Researcher: The target is a bacterial toxin 34 domain-containing protein from Oscillatoriales, possibly just one domain of it, and the binder is an antibody Fv.

Target sequence: MPSPGNQADTEIVAQAHALIQAGQAPTMRDALKILMQEAKRNRDMERQQRIKATQKAKDCRRSRQSHDKK

Starting Fv: VH: EVQLVESGPALVKPTQTLTLTCSFSGFSASDPRVRLSWIRQPPGKALEWLALINLGTSPNYITYSSSLKTRLTISKDTSKSQVVLTMTNMDPVDTATYYCARMLDIEDLDILIVDLWGRGTLVTVSS VL: QPVLTQPPSASGTPGQRVTISCSGSSSNIGDYGVSWYQQVPGTAPKLLIYGNSNRPSGVPDRFSGSKSATSASLAISGLQSEDEADYYCAAEDDDTFLYQVFGGGTKLTVL

Predicted complex (target, then binder):
């Protein structure tokens, strides 16, 4: 049974944050798109679905954008 | 006022490299949700997105159209408020109006939009 | 194959309603919001609709947008002669890794 509470994948989120910290993406949205491009290039369908679910989990994207504003 | 102004040659010969400059003003370049893009339109034909770059002093985030990426280079000069596009090996099929465009990340809707377009500059590729 | 497909032309008479379709796939319209751009001949495009159905400030409420599954529609009610223009749908696409893919455009004629 899938968990009803959290749809963002913690491994995917951590990898996206690493891209941001390395200066390879300016936002979570861009970082997730880079990860999706890589997953499609590798034909990794499970990872694509995990990234897509993380993209749809709005709190991981909004936390960086909204909390960085004054 | 918010402005995007394209400049570059009106005529380029086949095989030459095109260099276009977009001068921008009137908005904050430090917001990571703001990007500049180049979009082209051949006469009487559809719009085609070419490339995008973030503004400001953060490290470059650059994306190219997959079909054209081997021919495109985009860069920024933050001291001049300019973004430059180069496109190598020009061919008559590359004749188009080239637009500088501002893209915004609309965080509530998880989309990128083009909310401001320059006037465009026509580049003709002919011998 | 075009990523986003629009009819090449559409027409209507003043006062009527016209719709313009945009057909895509799960990698673009299915997962991403759709924008529409109006381009009057000889001018740069302008944003008309974003996020499927939102109007920017200054766009009349007779312009509306909708999305269903992998297709989108722009509707123009109360058609006016000034609405004669080219209309482009746009979305992000995962399969081509484009931050913006445009439809082929629809030339709207007001009869």
């Amino acid at each position: 049974m899938p968990s009803p509470g959290n749809q963002a994948d913690t491994e995917i989120v951590a990898q996206a944050h690493a891209l941001i910290q390395a200066g390879q993406a300016p936002t979570m949205r861009d970082a997730l798109k880079i990860l999706m491009q890589e997953a499609k290039r590798n034909r990794d369908m499970e990872r694509q679905q995990r990234i897509k679910a993380t993209q749809k989990a709005k709190d991981c994207r909004r936390s960086r954008q909204s909390h960085d504003k004054k | 006022e918010v402005q995007l102004v394209e400049s570059g040659p009106a005529l380029v010969k086949p095989t030459q490299t095109l260099t276009l400059t977009c001068s921008f003003s009137g908005f904050s370049a430090s917001d990571p949700r703001v990007r500049l893009s180049w979009i082209r339109q051949p006469p009487g034909k559809a719009l085609e997105w070419l490339a995008l770059i973030n503004l400001g002093t953060s490290p470059n985030y650059i994306t190219y159209s997959s079909s054209l990426k081997t021919r495109l280079t985009i860069s920024k000069d933050t001291s001049k408020s300019q973004v430059v596009l180069t496109m190598t090996n020009m061919d008559p099929v590359d004749t188009a109006t080239y637009y500088c465009a501002r893209m915004l990340d609309i965080e509530d809707l998880d989309i990128l939009i083009v909310d401001l377009w320059g006037r465009g500059t026509l580049v003709t590729v002919s011998s | 194959q075009p990523v986003l497909t629009q009819p090449p032309s559409a027409s209507g008479t003043p006062g009527q309603r016209v719709t313009i379709s945009c057909s895509g796939s799960s990698s673009n319209i299915g997962d991403y919001g759709v924008s529409w751009y109006q381009q009057v001949p000889g001018t740069a495009p302008k944003l008309l609709i974003y996020g499927n159905s939102n109007r920017p400030s200054g766009v009349p409420d007779r312009f509306s947008g909708s999305k269903s599954a992998t297709s989108a529609s722009l509707a123009i009610s109360g058609l006016q002669s000034e609405d004669e223009a080219d209309y482009y749908c746009a979305a992000e696409d995962d399969d081509t890794f484009l931050y913006q893919v445009f439809g082929g455009g629809t030339k709207l004629t007001v009869l």

What is the site like?

Modeller: It is largely helical and basic, with Arg29, Lys33, Lys40 and Lys52 facing acidic antibody loops, alongside Asp30 and the nonpolar Pro26 and Ile34. All structures and binding effects here are model predictions, untested by any assay. Antibody residues carry H: or L: for the heavy or light chain, target residues have no prefix, and numbering is sequential along each chain.

Researcher: What does L:D93N+L:Y99E do in CDR-L3?

Modeller: It is predicted to be neutral, so the starting design remains the parent. L:Asp93 only grazes Lys33, whereas L:Tyr99 lies against it and hydrogen-bonds to Asp30. Neither replacement holds a lasting contact, which suggests that the tyrosine's interactions are dispensable or offset, perhaps by H:Tyr61 reaching Gly23 and Gln24.

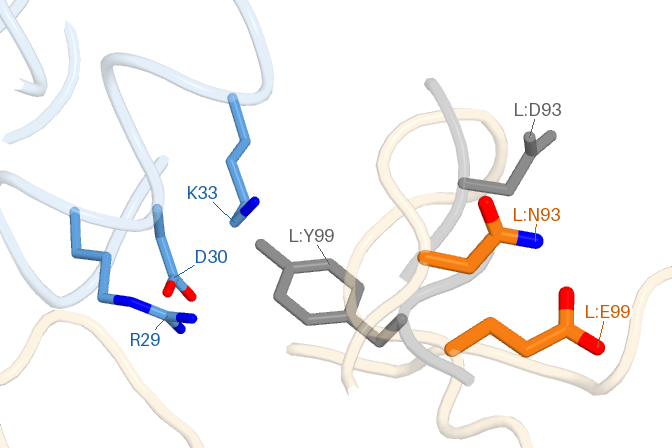
L:D93N+L:Y99E, with old side chains in gray, new ones in orange and target residues Arg29, Asp30 and Lys33 in blue. Throughout, dashed lines are the polar contacts of just the one model drawn; the text goes by what most predictions agree on, which may be fewer bonds.

Researcher: And H:D110T+L:D93Y?

Modeller: This too is predicted to be neutral and is not kept. In CDR-H3, H:Asp110 forms salt bridges with Arg29 and Arg61; the uncharged threonine rests against Lys56 instead, while L:Tyr93 finds no stable partner. The pose shifts, and a new backbone hydrogen bond between H:Asp108 and Arg29 may compensate.

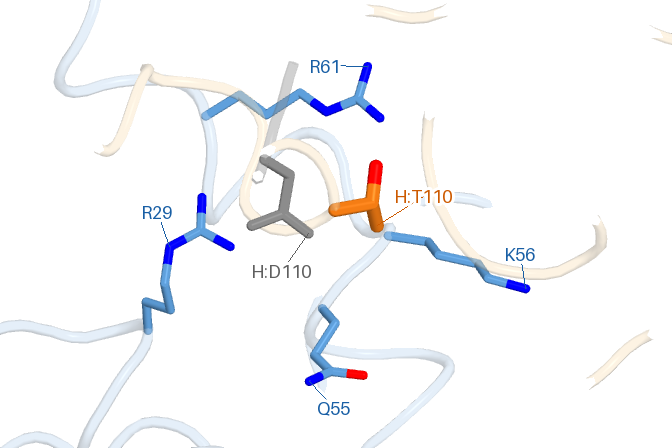
H:D110T with target Arg29, Gln55, Lys56 and Arg61.

Researcher: What about L:E92R+L:L98F in CDR-L3?

Modeller: That pair is expected to reduce affinity. L:Glu92 pairs with Arg29 and Lys33, while L:Leu98 just brushes Lys33. The variant cannot be placed reliably, so its contacts are unknown. Repulsion between the new arginine and those basic residues is plausible, though the phenylalanine may contribute.

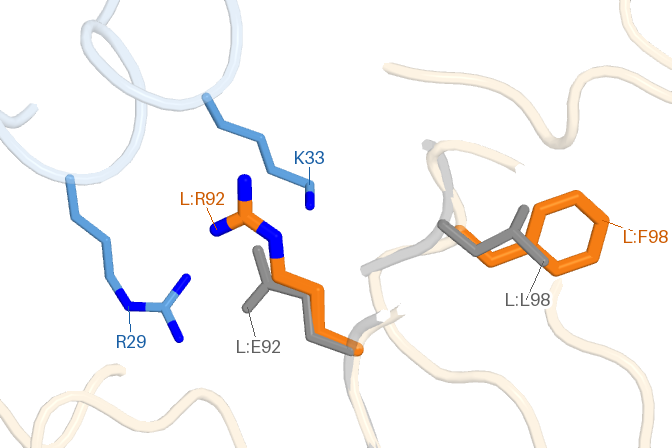
L:E92R+L:L98F overlaid on the parent's pose, with target Arg29 and Lys33.

Researcher: How does H:R33N+H:D108E fare?

Modeller: It is computed to be neutral, and the parent stays. Asparagine in CDR-H1 removes a positive charge near Lys69 and skims Thr27. In CDR-H3, the longer glutamate gives up the aspartate's salt bridge and backbone hydrogen bond with Arg62. Relief and loss may cancel, or neither may matter much.

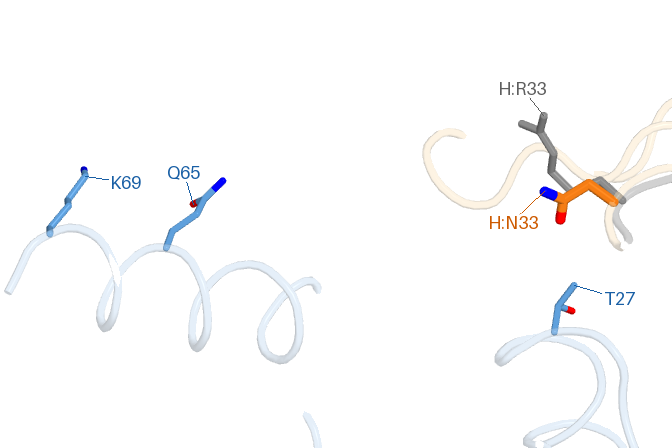
H:R33N with target Thr27, Gln65 and Lys69.

Researcher: What does L:L98Y do alone?

Modeller: It is expected to enhance affinity, and this variant becomes the parent. Local contacts do not explain why, since tyrosine, like leucine, only grazes Lys33. The effect may be indirect: L:Asp94 trades its salt bridge with Lys33 for one with Lys52 and a backbone hydrogen bond with Lys40, and H:Asn54 settles against Pro26, although L:Asp95 loses Lys40.

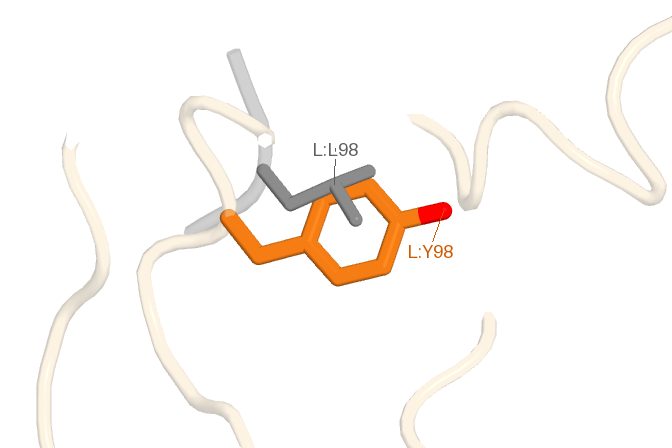
L:L98Y, with no target residue near enough to draw.

Researcher: And H:P32L+L:E92W?

Modeller: The pair is predicted to be strongly deleterious. In the parent, H:Pro32 of CDR-H1 sits against Pro26, and L:Glu92 bridges Arg29 and Lys33. No dependable pose emerges with the bulkier replacements. Both variants lacking this glutamate suffer, suggesting that its charge matters, but neither isolates it.

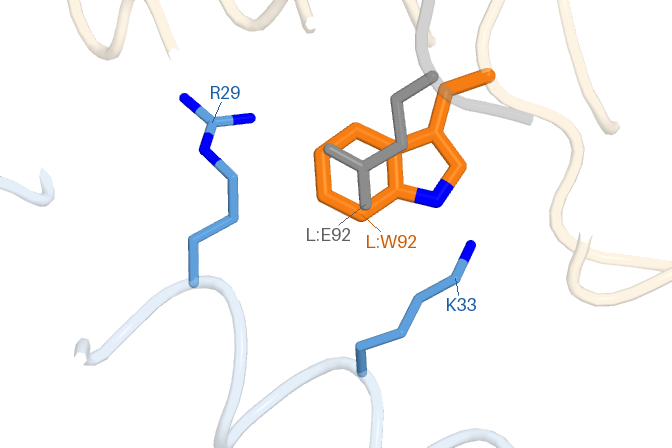
L:E92W with target Arg29 and Lys33.

Researcher: What happens with H:P59R in CDR-H2?

Modeller: It is computed to be unfavorable. Proline hardly reaches Gly23, whereas arginine lies against it and hydrogen-bonds to the backbone of Ala22 and Gly23. However, H:Asn54 leaves Pro26 and H:Tyr61 leaves Ile34, so in this parent the lost packing may outweigh the new bonds.

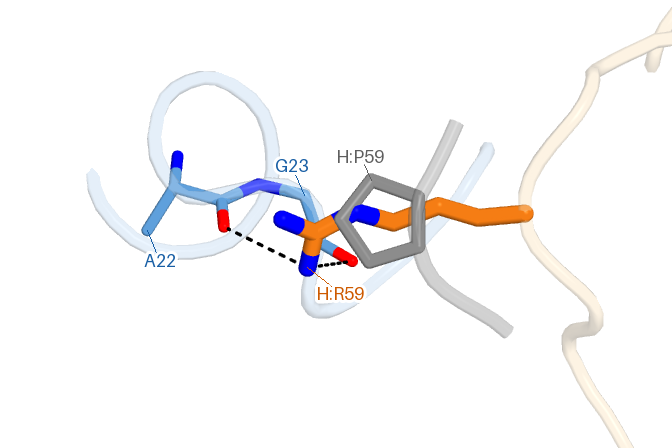
H:P59R with target Ala22 and Gly23.

Researcher: How about H:I111Q+L:F97G?

Modeller: This is predicted to be beneficial, and both substitutions carry forward. Position H:111 in CDR-H3 only skims Arg29 either way. In CDR-L3, glycine gives up the phenylalanine's packing against Met36, Gln37 and Lys40 but makes a backbone hydrogen bond with Lys33. L:Asp95 regains Lys40, while H:Asp110 loses its salt bridge with Arg29. A small, flexible residue may let the loop fit better, though the glutamine could share the credit.

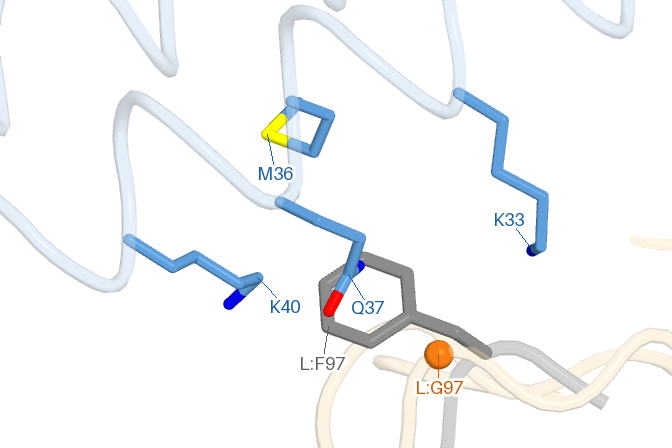
L:F97G with target Lys33, Met36, Gln37 and Lys40.

Researcher: What comes of H:Y61D+H:L112E?

Modeller: It is expected to reduce affinity sharply. H:Tyr61 in CDR-H2 covers Pro26, Asp30 and Ile34, while H:Leu112 in CDR-H3 scarcely meets Arg29. The variant has no trustworthy pose, but aspartate would presumably remove that aromatic cover and put negative charge beside Asp30. The glutamate's share is unknown.

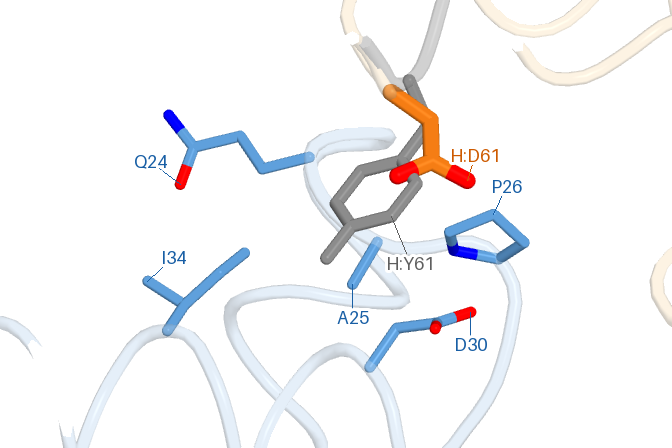
H:Y61D overlaid on the parent's pose, with target Gln24, Ala25, Pro26, Asp30 and Ile34.

Researcher: And H:N54E+H:D105G?

Modeller: That combination is computed to be highly unfavorable. H:Asn54 in CDR-H2 lightly touches Pro26, and H:Asp105 in CDR-H3 forms a salt bridge with Arg29 despite lying near Asp30. The variant's placement is uncertain. Glycine would forfeit that bridge and could loosen the loop, while glutamate may suit the nonpolar proline poorly.

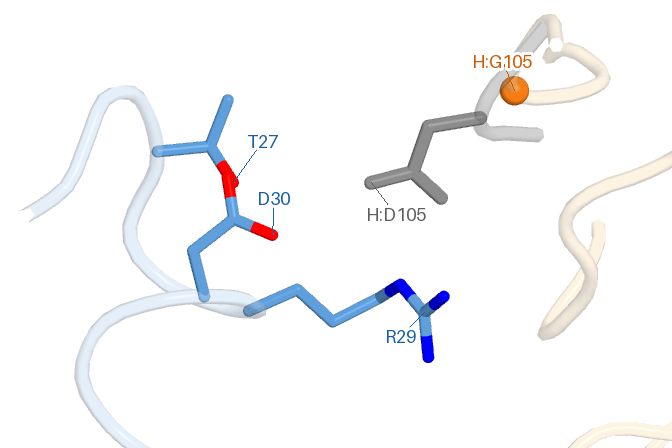
H:D105G overlaid on the parent's pose, with target Thr27, Arg29 and Asp30.

Researcher: What about H:P59R+L:Y99E?

Modeller: Together they are expected to enhance affinity, giving a new parent. The arginine now lies against Gln24, while the glutamate drops the tyrosine's contacts with Asp30 and Lys33. H:Asn54 returns to Pro26, and H:Asp105 gains a hydrogen bond to Thr27. H:P59R alone is unfavorable in an earlier parent, and L:Y99E belongs to a neutral pair, so the gain seems to depend on their combination or on the surrounding sequence.

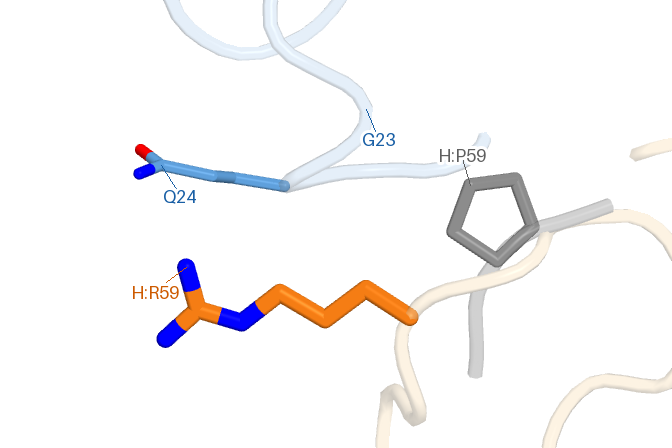
H:P59R with target Gly23 and Gln24.

Researcher: How does H:L112I+L:G97L compare?

Modeller: It is predicted to be strongly deleterious. Isoleucine at H:112 grazes Arg29 just as leucine does. L:Leu97 presses against Lys33, Ile34 and Gln37, where glycine merely brushes Gln37, but the pose shifts and H:Pro32 and H:Asn54 lose Pro26. Added bulk at L:97 may displace the antibody, although the pair does not isolate that effect.

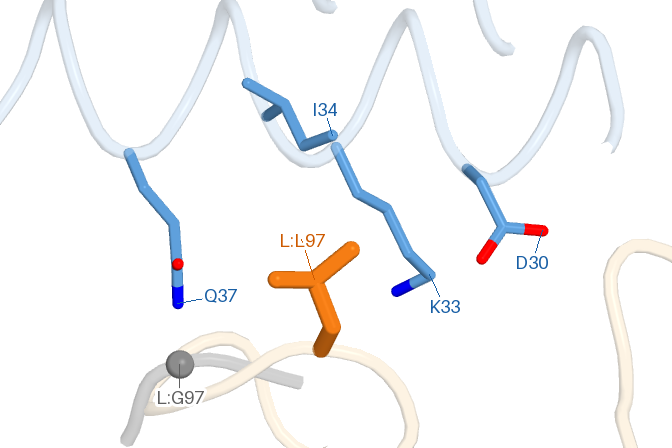
L:G97L, with the parent overlaid on the variant's pose, beside target Asp30, Lys33, Ile34 and Gln37.

Researcher: And H:E107T+L:Y98E?

Modeller: This variant is expected to reduce affinity greatly. In the current parent, H:Glu107 of CDR-H3 rests against Arg29, and L:Tyr98 now lies along Lys33, Met36 and Gln37 and hydrogen-bonds to Gln55. No reliable pose is available for the variant. Losing the ring's broad surface, the acid near Arg29, or both could account for it.

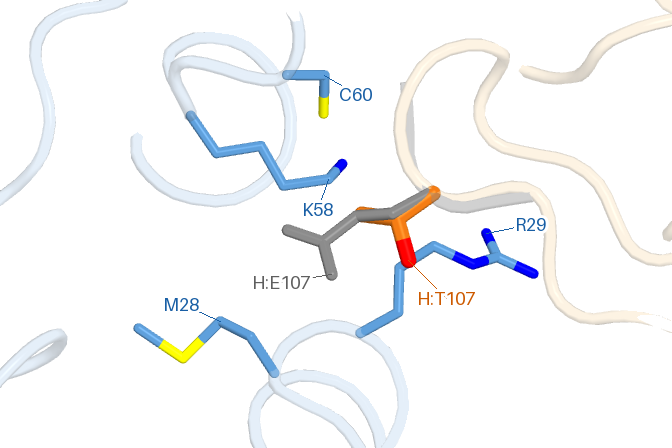
H:E107T overlaid on the parent's pose, with target Met28, Arg29, Lys58 and Cys60.

Researcher: What does H:R59P+L:Y98S do?

Modeller: It is computed to be very unfavorable. The restored proline contacts Gly23 in place of Gln24, and the small serine keeps none of the tyrosine's contacts. L:Tyr32 also loses its hydrogen bond to Lys52. A hydroxyl without the ring seems insufficient, though the reversion may cost something too.

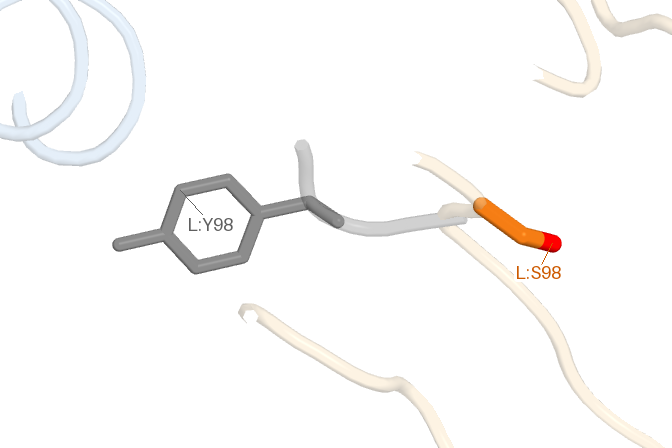
L:Y98S, with the parent overlaid on the variant's pose and no target residue near enough to draw.

Researcher: How about H:D108S+L:D31L?

Modeller: The pair is predicted to be severely deleterious. H:Asp108 has no stable partner in this parent, and serine only skims Arg62. L:Asp31 in CDR-L1, however, forms salt bridges with Lys52 and Lys56, which leucine cannot make. That loss is the likelier cause, and the hydrogen bonds from L:Tyr32 and L:Tyr98 disappear as well.

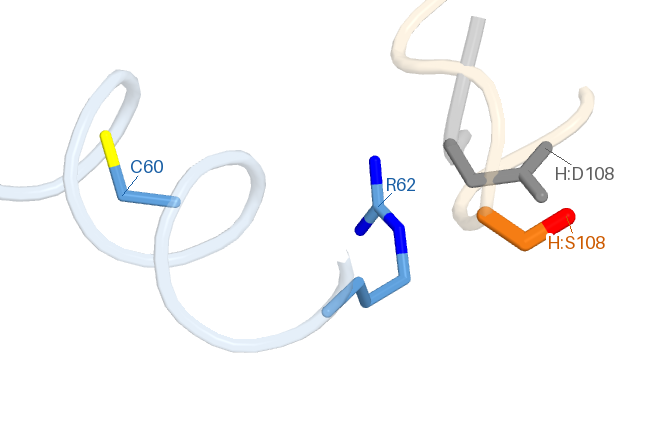
H:D108S with target Cys60 and Arg62.

Researcher: And L:Y32R in CDR-L1?

Modeller: On its own, it is expected to reduce affinity substantially. The tyrosine's hydrogen bond to Lys52 gives way to a positive charge near Arg29 and Lys52, making repulsion a natural explanation. L:Tyr98 also slips off Gln37.

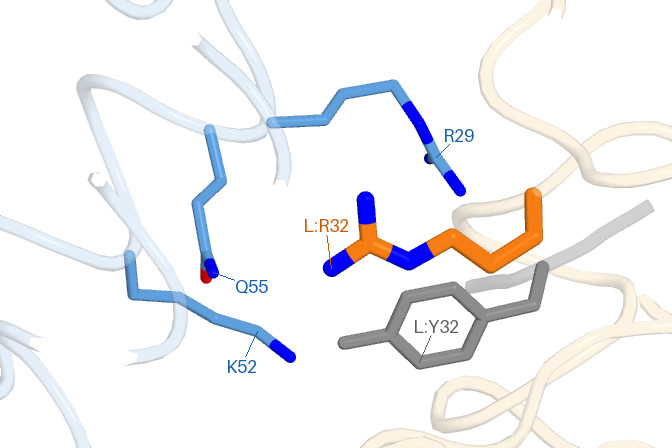
L:Y32R with target Arg29, Lys52 and Gln55.

Researcher: What about L:D31N+L:Y98V?

Modeller: It is computed to be highly unfavorable. Asparagine still meets Lys52 and makes a backbone hydrogen bond with Lys56, but the salt bridges are gone. Valine holds no lasting contact, and H:Pro32 and H:Asn54 leave Pro26. The missing charge and the missing ring may both contribute.

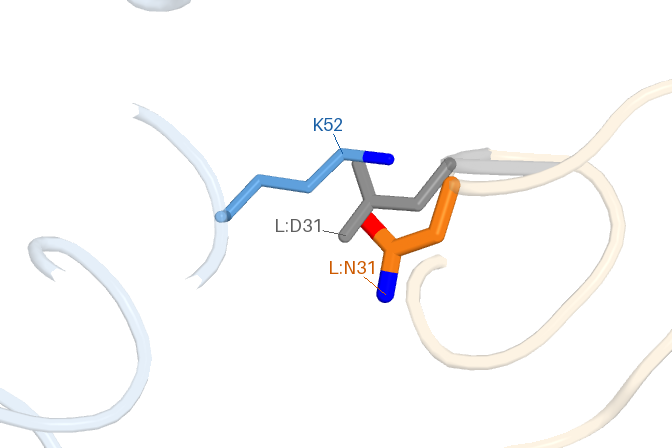
L:D31N, with the parent overlaid on the variant's pose, beside target Lys52.

Researcher: Which design is best overall?

Modeller: The one carrying H:P59R+H:I111Q+L:F97G+L:L98Y+L:Y99E. It is predicted to be far more favorable than the starting design, with moderate confidence in its modelled interface.

Its sequence: VH: EVQLVESGPALVKPTQTLTLTCSFSGFSASDPRVRLSWIRQPPGKALEWLALINLGTSRNYITYSSSLKTRLTISKDTSKSQVVLTMTNMDPVDTATYYCARMLDIEDLDQLIVDLWGRGTLVTVSS VL: QPVLTQPPSASGTPGQRVTISCSGSSSNIGDYGVSWYQQVPGTAPKLLIYGNSNRPSGVPDRFSGSKSATSASLAISGLQSEDEADYYCAAEDDDTGYEQVFGGGTKLTVL

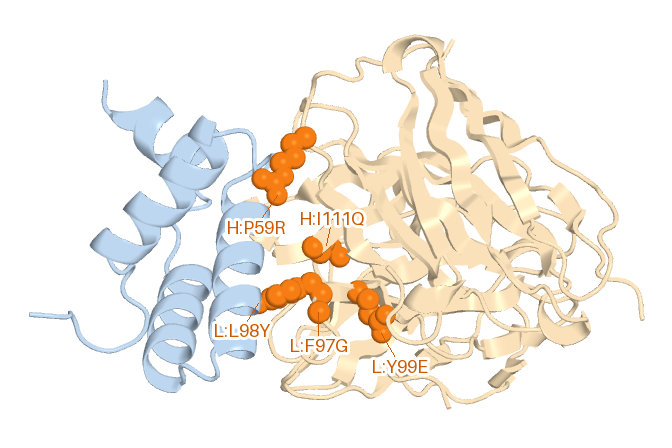
The whole complex, with the target in pale blue, the antibody in pale orange and side chains that differ from the start as orange spheres.

Researcher: What does this target want from a binder?

Modeller: The predictions favor acids placed against its basic residues: H:Asp105, H:Glu107 and H:Asp110 around Arg29, L:Glu92 between Arg29 and Lys33, L:Asp31 at Lys52 and Lys56, and L:Asp94 at Lys52. They favor tyrosines for packing and hydrogen bonding, with H:Tyr61 over Pro26 and Ile34, L:Tyr98 along Lys33, Met36 and Gln37, and L:Tyr32 at Lys52. H:Pro32 and H:Asn54 complete the packing around Pro26. Glycine appears to suit L:97, while arginine at H:59 is favored only in combination with other substitutions.

They disfavor positive charge at L:32 and probably L:92, an acid at H:61, bulk at L:97, and loss of the L:31 charge or the L:98 ring. Most of these preferences are inferred from paired substitutions, so they remain tentative. Be wary, too, of new contacts that shift the pose and pull the heavy chain off Pro26.